Mutating a minibinder against a TIGR02996 domain protein

The target is a TIGR02996 domain-containing protein from Planctomycetota.

Target sequence: MTHPTRFLQTILDRPDDDLPRLHYANWLDGCGNPLGEFIRLQCLLAQNPQPQPRHERRAQELLAQHQCFWSHALSGRIEWCSFRRGFIEEIALTDRQLVEHAAELFRYAPVLDLHLEWTGVRLDRLPELPGVQHTLFLDLSSQGLGNGAIERLAEAPLLAQVHGLNLSSNLLEDEGLEAIYDSPHAGNLRELYVSDNPVTDDGVRRLVMAPIVERLEVLDMRFTQVSQEGIDALQRGMRGTVFV

Starting binder: MDDEILEIVARLLRRGWIAFPENDYAYFRSDNGDREGRLARLPDGFKVTNFRDGEEREFELDRAQFERLLRRLRR

In silico complex, binder last:
Amino acid sequence: MTHPTRFLQTILDRPDDDLPRLHYANWLDGCGNPLGEFIRLQCLLAQNPQPQPRHERRAQELLAQHQCFWSHALSGRIEWCSFRRGFIEEIALTDRQLVEHAAELFRYAPVLDLHLEWTGVRLDRLPELPGVQHTLFLDLSSQGLGNGAIERLAEAPLLAQVHGLNLSSNLLEDEGLEAIYDSPHAGNLRELYVSDNPVTDDGVRRLVMAPIVERLEVLDMRFTQVSQEGIDALQRGMRGTVFV
Amino acid sequence: MDDEILEIVARLLRRGWIAFPENDYAYFRSDNGDREGRLARLPDGFKVTNFRDGEEREFELDRAQFERLLRRLRR
Repeated sequence: MTHPTRFLQTILDRPDDDLPRLHYANWLDGCGNPLGEFIRLQCLLAQNPQPQPRHERRAQELLAQHQCFWSHALSGRIEWCSFRRGFIEEIALTDRQLVEHAAELFRYAPVLDLHLEWTGVRLDRLPELPGVQHTLFLDLSSQGLGNGAIERLAEAPLLAQVHGLNLSSNLLEDEGLEAIYDSPHAGNLRELYVSDNPVTDDGVRRLVMAPIVERLEVLDMRFTQVSQEGIDALQRGMRGTVFV
Repeated sequence: MDDEILEIVARLLRRGWIAFPENDYAYFRSDNGDREGRLARLPDGFKVTNFRDGEEREFELDRAQFERLLRRLRR
């Protein structure tokens, strides 16, 4: 299923605002399109900390009935996708699939959350691809990335747009972690996940005093070599939460 | 069986973990068992317990923080 460009663009311009989505849902209802009800339900469920089970069941019924049609344009170009607040906002694909299909993928879905299987494409070149500039969360977990690849990412302008970065389960050492938190491009970073990497107290020594620690909402340090003393020092500087 | 625990297990499996439902928590581990943990409901949130090399660490999250954790768990 394709969305009219006018509606897709307004959603991408205000990604955290439900109003553009609900406006499109009104137009879809006028067309008799069941996506209108689905958008309303998912927006309602996302706003409500205690959702009613009947709304969850109805949203699941609509998804089961229509997901193949709604995601058809992405078929064969991605590994998986998920719907959030009525739209395909999250996709998983290889770096090669992204290079091959970026222009088409981002024409059909307001993708904000990108999970990459890395096969060797240079990470600093990703901003050259159309649509990648909308990415708010980048997941590169479990990709065998070492300090060198992470240092190139830290230099990439792409990082300046990203609010959340998942580097969990890689080969990231203290030097690589330092490259991320010292990056001039990390100013919008609010969530950093580095669980299951060989990071030590040495790697966080300067982080406790770095400006980024006051901005982080999440710092995931689970399954690292950082001591309880290191965790406590980070937590004292953060307004957010250190995962341990 | 708690429907939320089952959904949590399903999400962990999609992220590449070995995961199982228990009565009141979702258990998860890596393939070789070097990382494992439990995600349990609390009245006002969730408790996360992580195990590695005989060391246990735990912390508590509200629902918004727990959702962030689940979306970002990848093996």

All structures and binding effects described here, however plausible, are computed rather than measured.

Trial 1 makes R35A and L73I in the starting binder, the initial working design. R35, in a loop, forms a salt bridge with target D196, hydrogen-bonds to target S169 and rests on target F223, while L73 grazes target R222. The pair is predicted to be harmful and is dropped. I73 behaves much like leucine, but A35 hardly reaches target F223, so the lost arginine contacts are the likelier cause.

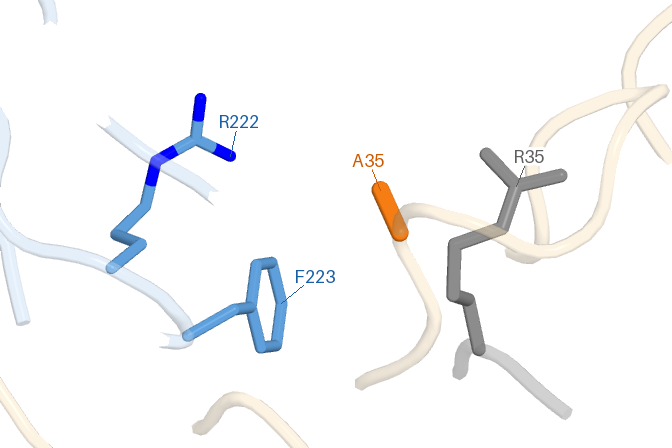
R35A near target R222 and F223, with the old side chain overlaid in gray, the new one in orange and target residues in blue. Here and below, any dashes link polar atoms that lie close in one sampled model; some don't hold up in repeat predictions, and the text doesn't count them.

Trial 2 combines L61Y, R71V and R72K. Strand residue L61 lies against target F243. In the second helix, both arginines pair with target D113, and R72 also contacts target E191, F137 and Y193. The modelled interface deteriorates sharply, and the working design stands. The variant has no reliable placement on the target, possibly because its charge pairing is weakened.

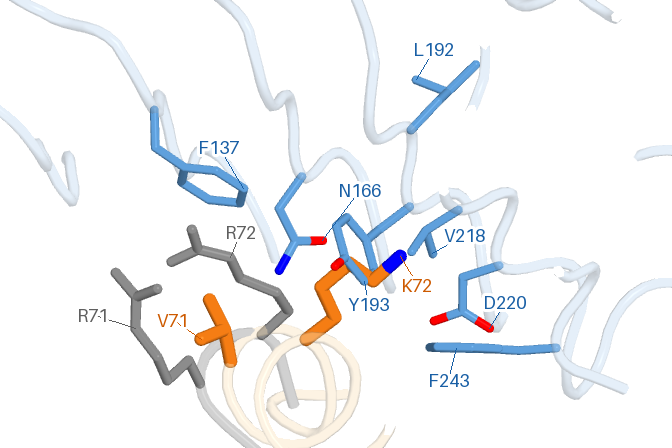
R72K and R71V, superimposed on the earlier pose, with target F137, N166 and Y193.

Trial 3 tests N50L, R72I and R75E. Strand residue N50 sits against target R222 and F223, R72 bridges target D113 and E191, and R75 has a backbone hydrogen bond with target S142. The set is predicted to be very harmful and is discarded. No clear binding mode emerges. Removing two positive charges and adding a negative one may suit this acidic surface poorly.

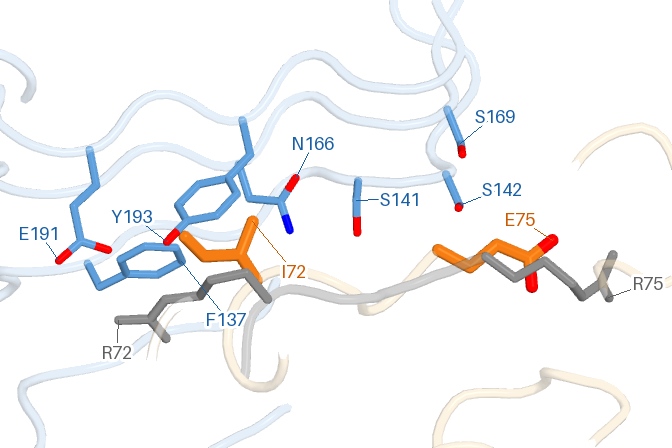
R72I and R75E, superimposed on the earlier pose, with target F137, S142 and E191.

Trial 4 pairs N50L, beside target R222 and F223, with R68Q, at a helical arginine that forms salt bridges with target E191 and E217. The modelled interface deteriorates greatly, and neither mutation is kept. The binder's position becomes uncertain. Neutral glutamine cannot replace those salt bridges, though the leucine may also contribute.

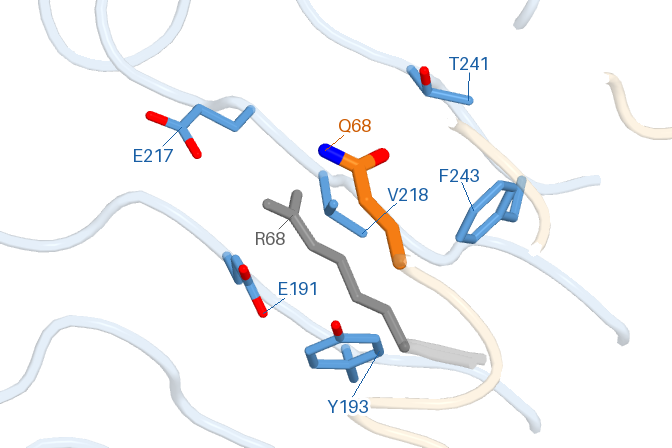
R68Q with target E191, Y193 and E217.

Trial 5 repeats N50L and R68Q and adds F51R, at a strand residue that only brushes target F223. This combination is also predicted to be very harmful and is set aside. Placement is again unreliable, so the added arginine evidently does not compensate for the other mutations.

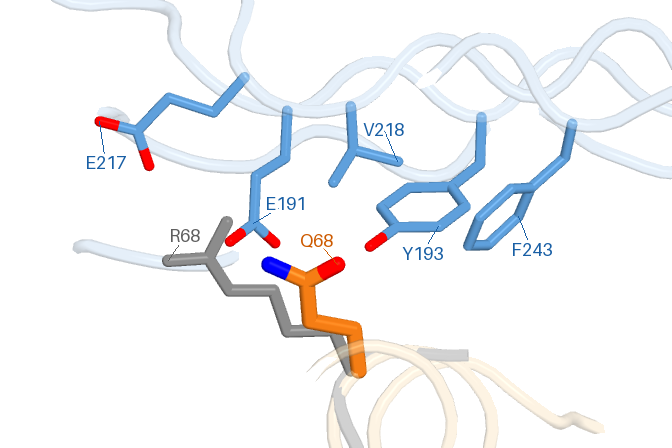
R68Q with target E191, E217 and F243.

Trial 6 introduces R15A, R52K and R68W. R15, in the first helix, pairs with target E90. Strand residue R52 lies on target F223 and hydrogen-bonds to its backbone, and R68 pairs with target E191 and E217. The modelled interface deteriorates severely, leaving the working design unchanged. There is no dependable complex to inspect, but lost salt bridges are a plausible cause.

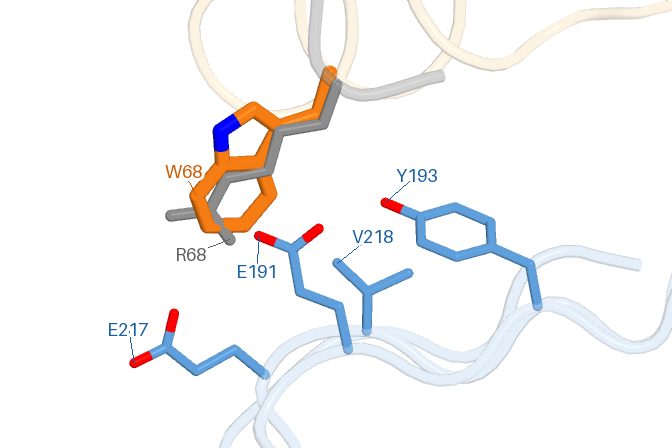
R68W with target E191, Y193, E217 and V218.

Trial 7 makes N50Q, L61I and R74Y. N50 touches target R222 and F223, L61 touches target F243, and R74, in the binder's tail, pairs with target D139. The mutations are predicted to be very harmful and are dropped. Although the first two are chemically conservative, the variant cannot be placed with confidence, and contacts offer no explanation.

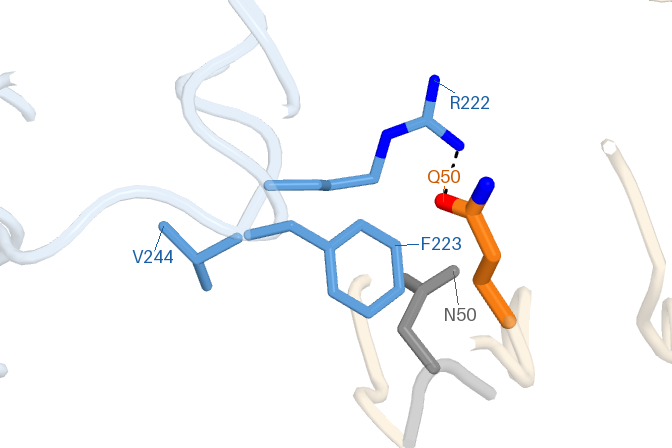
N50Q with target R222, F223 and V244.

Trial 8 tests R15H and R52F, replacing one arginine paired with target E90 and another that rests on target F223 and bonds to its backbone. The modelled interface improves greatly, and this becomes the working design. H15 makes no lasting contact, whereas F52 lies against target F223 and T224, and binder N50 now reaches target V244. Aromatic packing probably outweighs the lost polar contacts, though neither mutation is tested alone.

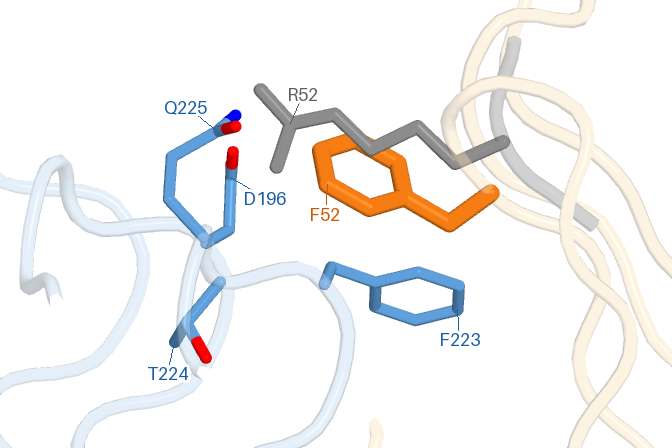
R52F with target F223, T224 and Q225.

Trial 9 combines E36R, F59W and Q65I. E36 grazes target F223, strand residue F59 lies against target R222, F243 and V244, and helical Q65 hydrogen-bonds to target T241. The set is predicted to be very harmful and is rejected. W59 keeps the same partners, I65 trades the hydrogen bond for contact with target F243, and binder N50 loses target R222 and V244. The lost bond or the bulkier ring may be responsible.

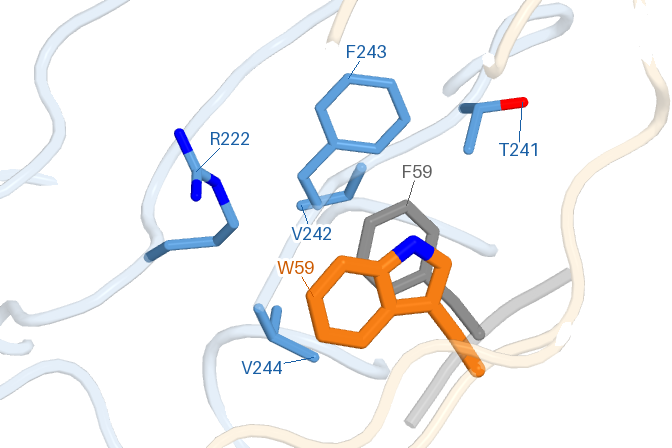
F59W with target R222, F243 and V244.

Trial 10 makes F59E, R72K and R75K. F59 covers target F243 and V244, R72 now pairs with target D113 and D139, and R75 brushes target S142. The modelled interface deteriorates markedly, so none is retained. No trustworthy pose results. Glutamate may be costly beside nonpolar side chains, and lysine may not reproduce arginine's hydrogen-bonding geometry despite sharing its charge.

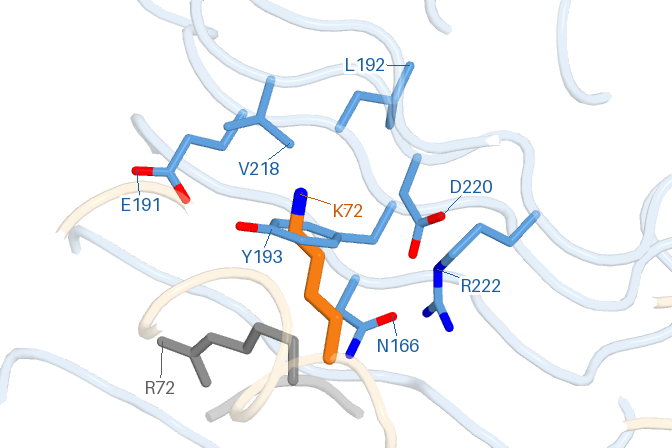
R72K, superimposed on the earlier pose, with target N166, E191 and Y193.

Trial 11 introduces F51M, F52W and R57N. F51 skims target F223, F52 rests on target F223 and T224, and strand residue R57 touches target V244 and hydrogen-bonds to the backbone of target V226. These mutations are predicted to be very harmful and are discarded. The binding mode is unresolved. Asparagine may be too short for arginine's role, or tryptophan too large for its site.

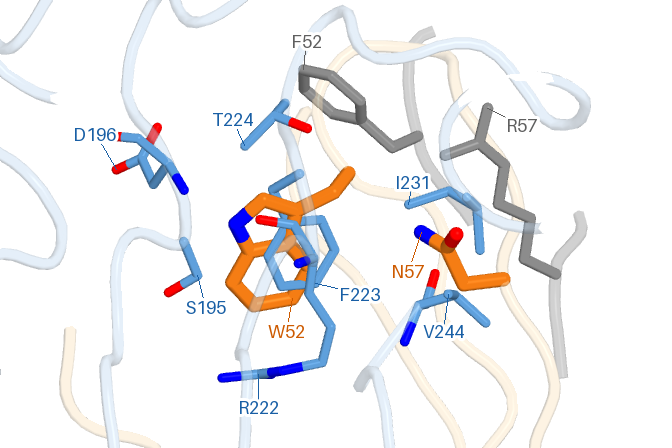
R57N and F52W, superimposed on the earlier pose, with target F223, T224 and V244.

Trial 12 tests D53N, F59Q and L69A. Loop residue D53 grazes target Q225, F59 contacts target R222, F243 and V244, and helical L69 leans on target F243. The set is predicted to be very helpful and joins the working design. N53 remains peripheral, but Q59 hydrogen-bonds to the backbone of target V242 and V244. A69 still touches target F243 and gains a backbone hydrogen bond with target R222. Binder N50 also bonds to the backbone of target V244, and binder F28 meets target F223. Smaller side chains may let the binder settle while amides satisfy the target's strand edge, although the credit cannot be divided.

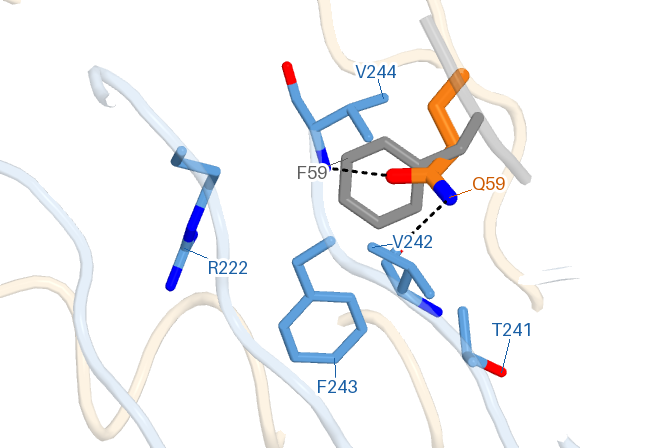
F59Q with target V242, F243 and V244.

Trial 13 makes F51L, A69I and L73F. F51 lightly touches target F223, A69 contacts target R222 and F243, and L73 rests on target R222. The modelled interface deteriorates, and the working design stays. I69 and F73 reach more of the target, but position 69 loses its backbone hydrogen bond and binder R72 loses its salt bridge with target D139. The added bulk may displace useful polar contacts.

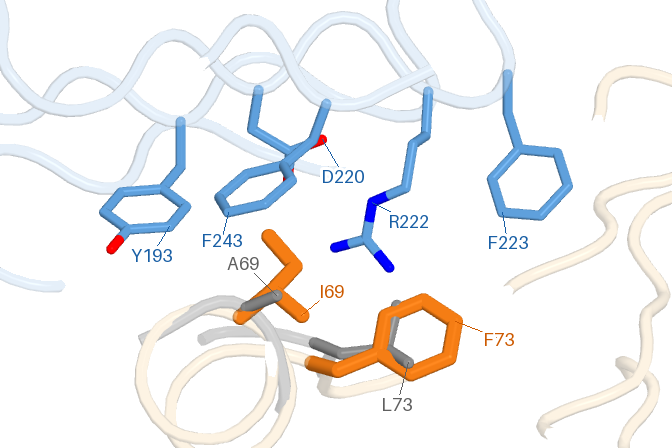
A69I and L73F with target Y193, R222, F223 and F243.

Trial 14 combines F51Y, R71I and L73I. F51 skims target F223, R71 sits near the similarly charged target R84, and L73 contacts target R222. The combination is predicted to be harmful and is not kept. Y51 and I73 retain their neighbours, while I71 makes no stable contact. Binder R72 again loses target D139, which may outweigh any relief from charge repulsion.

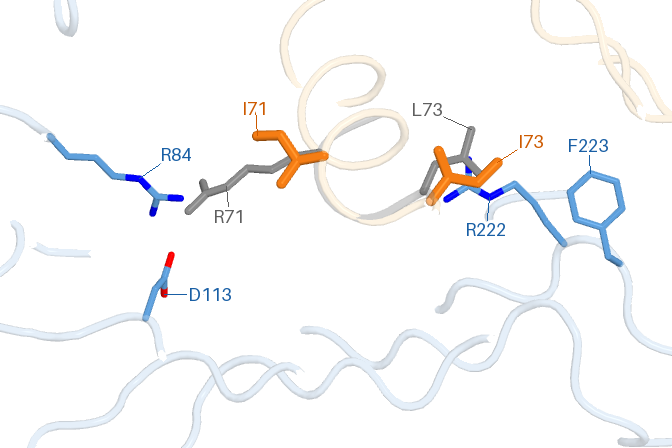
L73I and R71I with target R84, D113 and R222.

Trial 15 introduces F52L, R68Q and R72L. F52 lies on target F223 and T224, R68 pairs with target E191 and E217, and R72 with target D113 and D139. The modelled interface deteriorates, and the mutations are dropped. Much of the packing survives and Q68 hydrogen-bonds to target E191, but both arginines' salt bridges vanish. Their charge probably helps, even though this variant holds a pose without it.

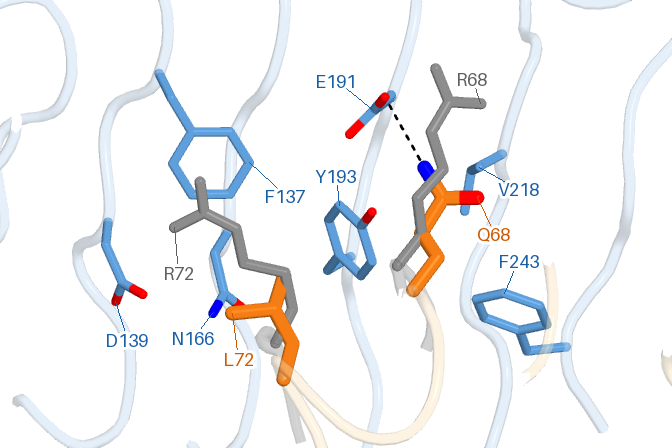
R72L and R68Q with target F137, D139, E191 and Y193.

The best design overall carries R15H, R52F, D53N, F59Q and L69A, and its modelled interface is greatly improved over the start.

Final binder: MDDEILEIVARLLRHGWIAFPENDYAYFRSDNGDREGRLARLPDGFKVTNFFNGEEREQELDRAQFERALRRLRR

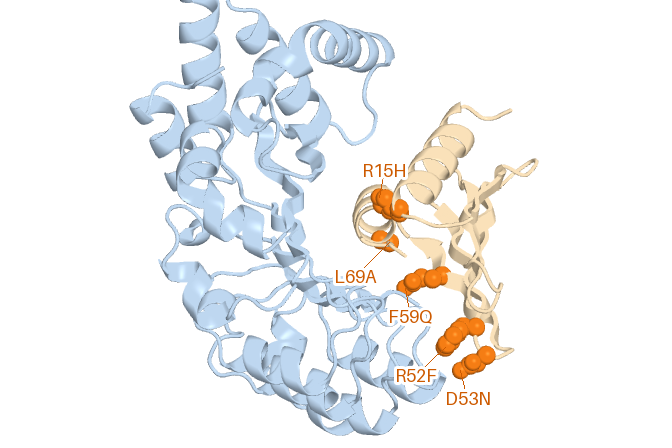
The final complex, with the target in pale blue, the binder in pale orange and the mutated side chains as orange spheres.

The predictions favor a binder that meets the target's acidic residues with arginines: R35 for target D196, R68 for target E191 and E217, and R72 for target D113 and D139. They also favor nonpolar packing, with binder F28 and F52 on target F223, and binder L61 and a small A69 on target F243. Along the target's C-terminal segment they favor neutral amides at binder positions 50, 59 and 65, with R57 bonding to the backbone of target V226. Because mutations come in groups, each preference is an inference. On that evidence, a design should avoid stripping the arginines at 35, 68 and 72, replacing N50, or putting bulky side chains at 59 and 69 at the expense of polar contacts.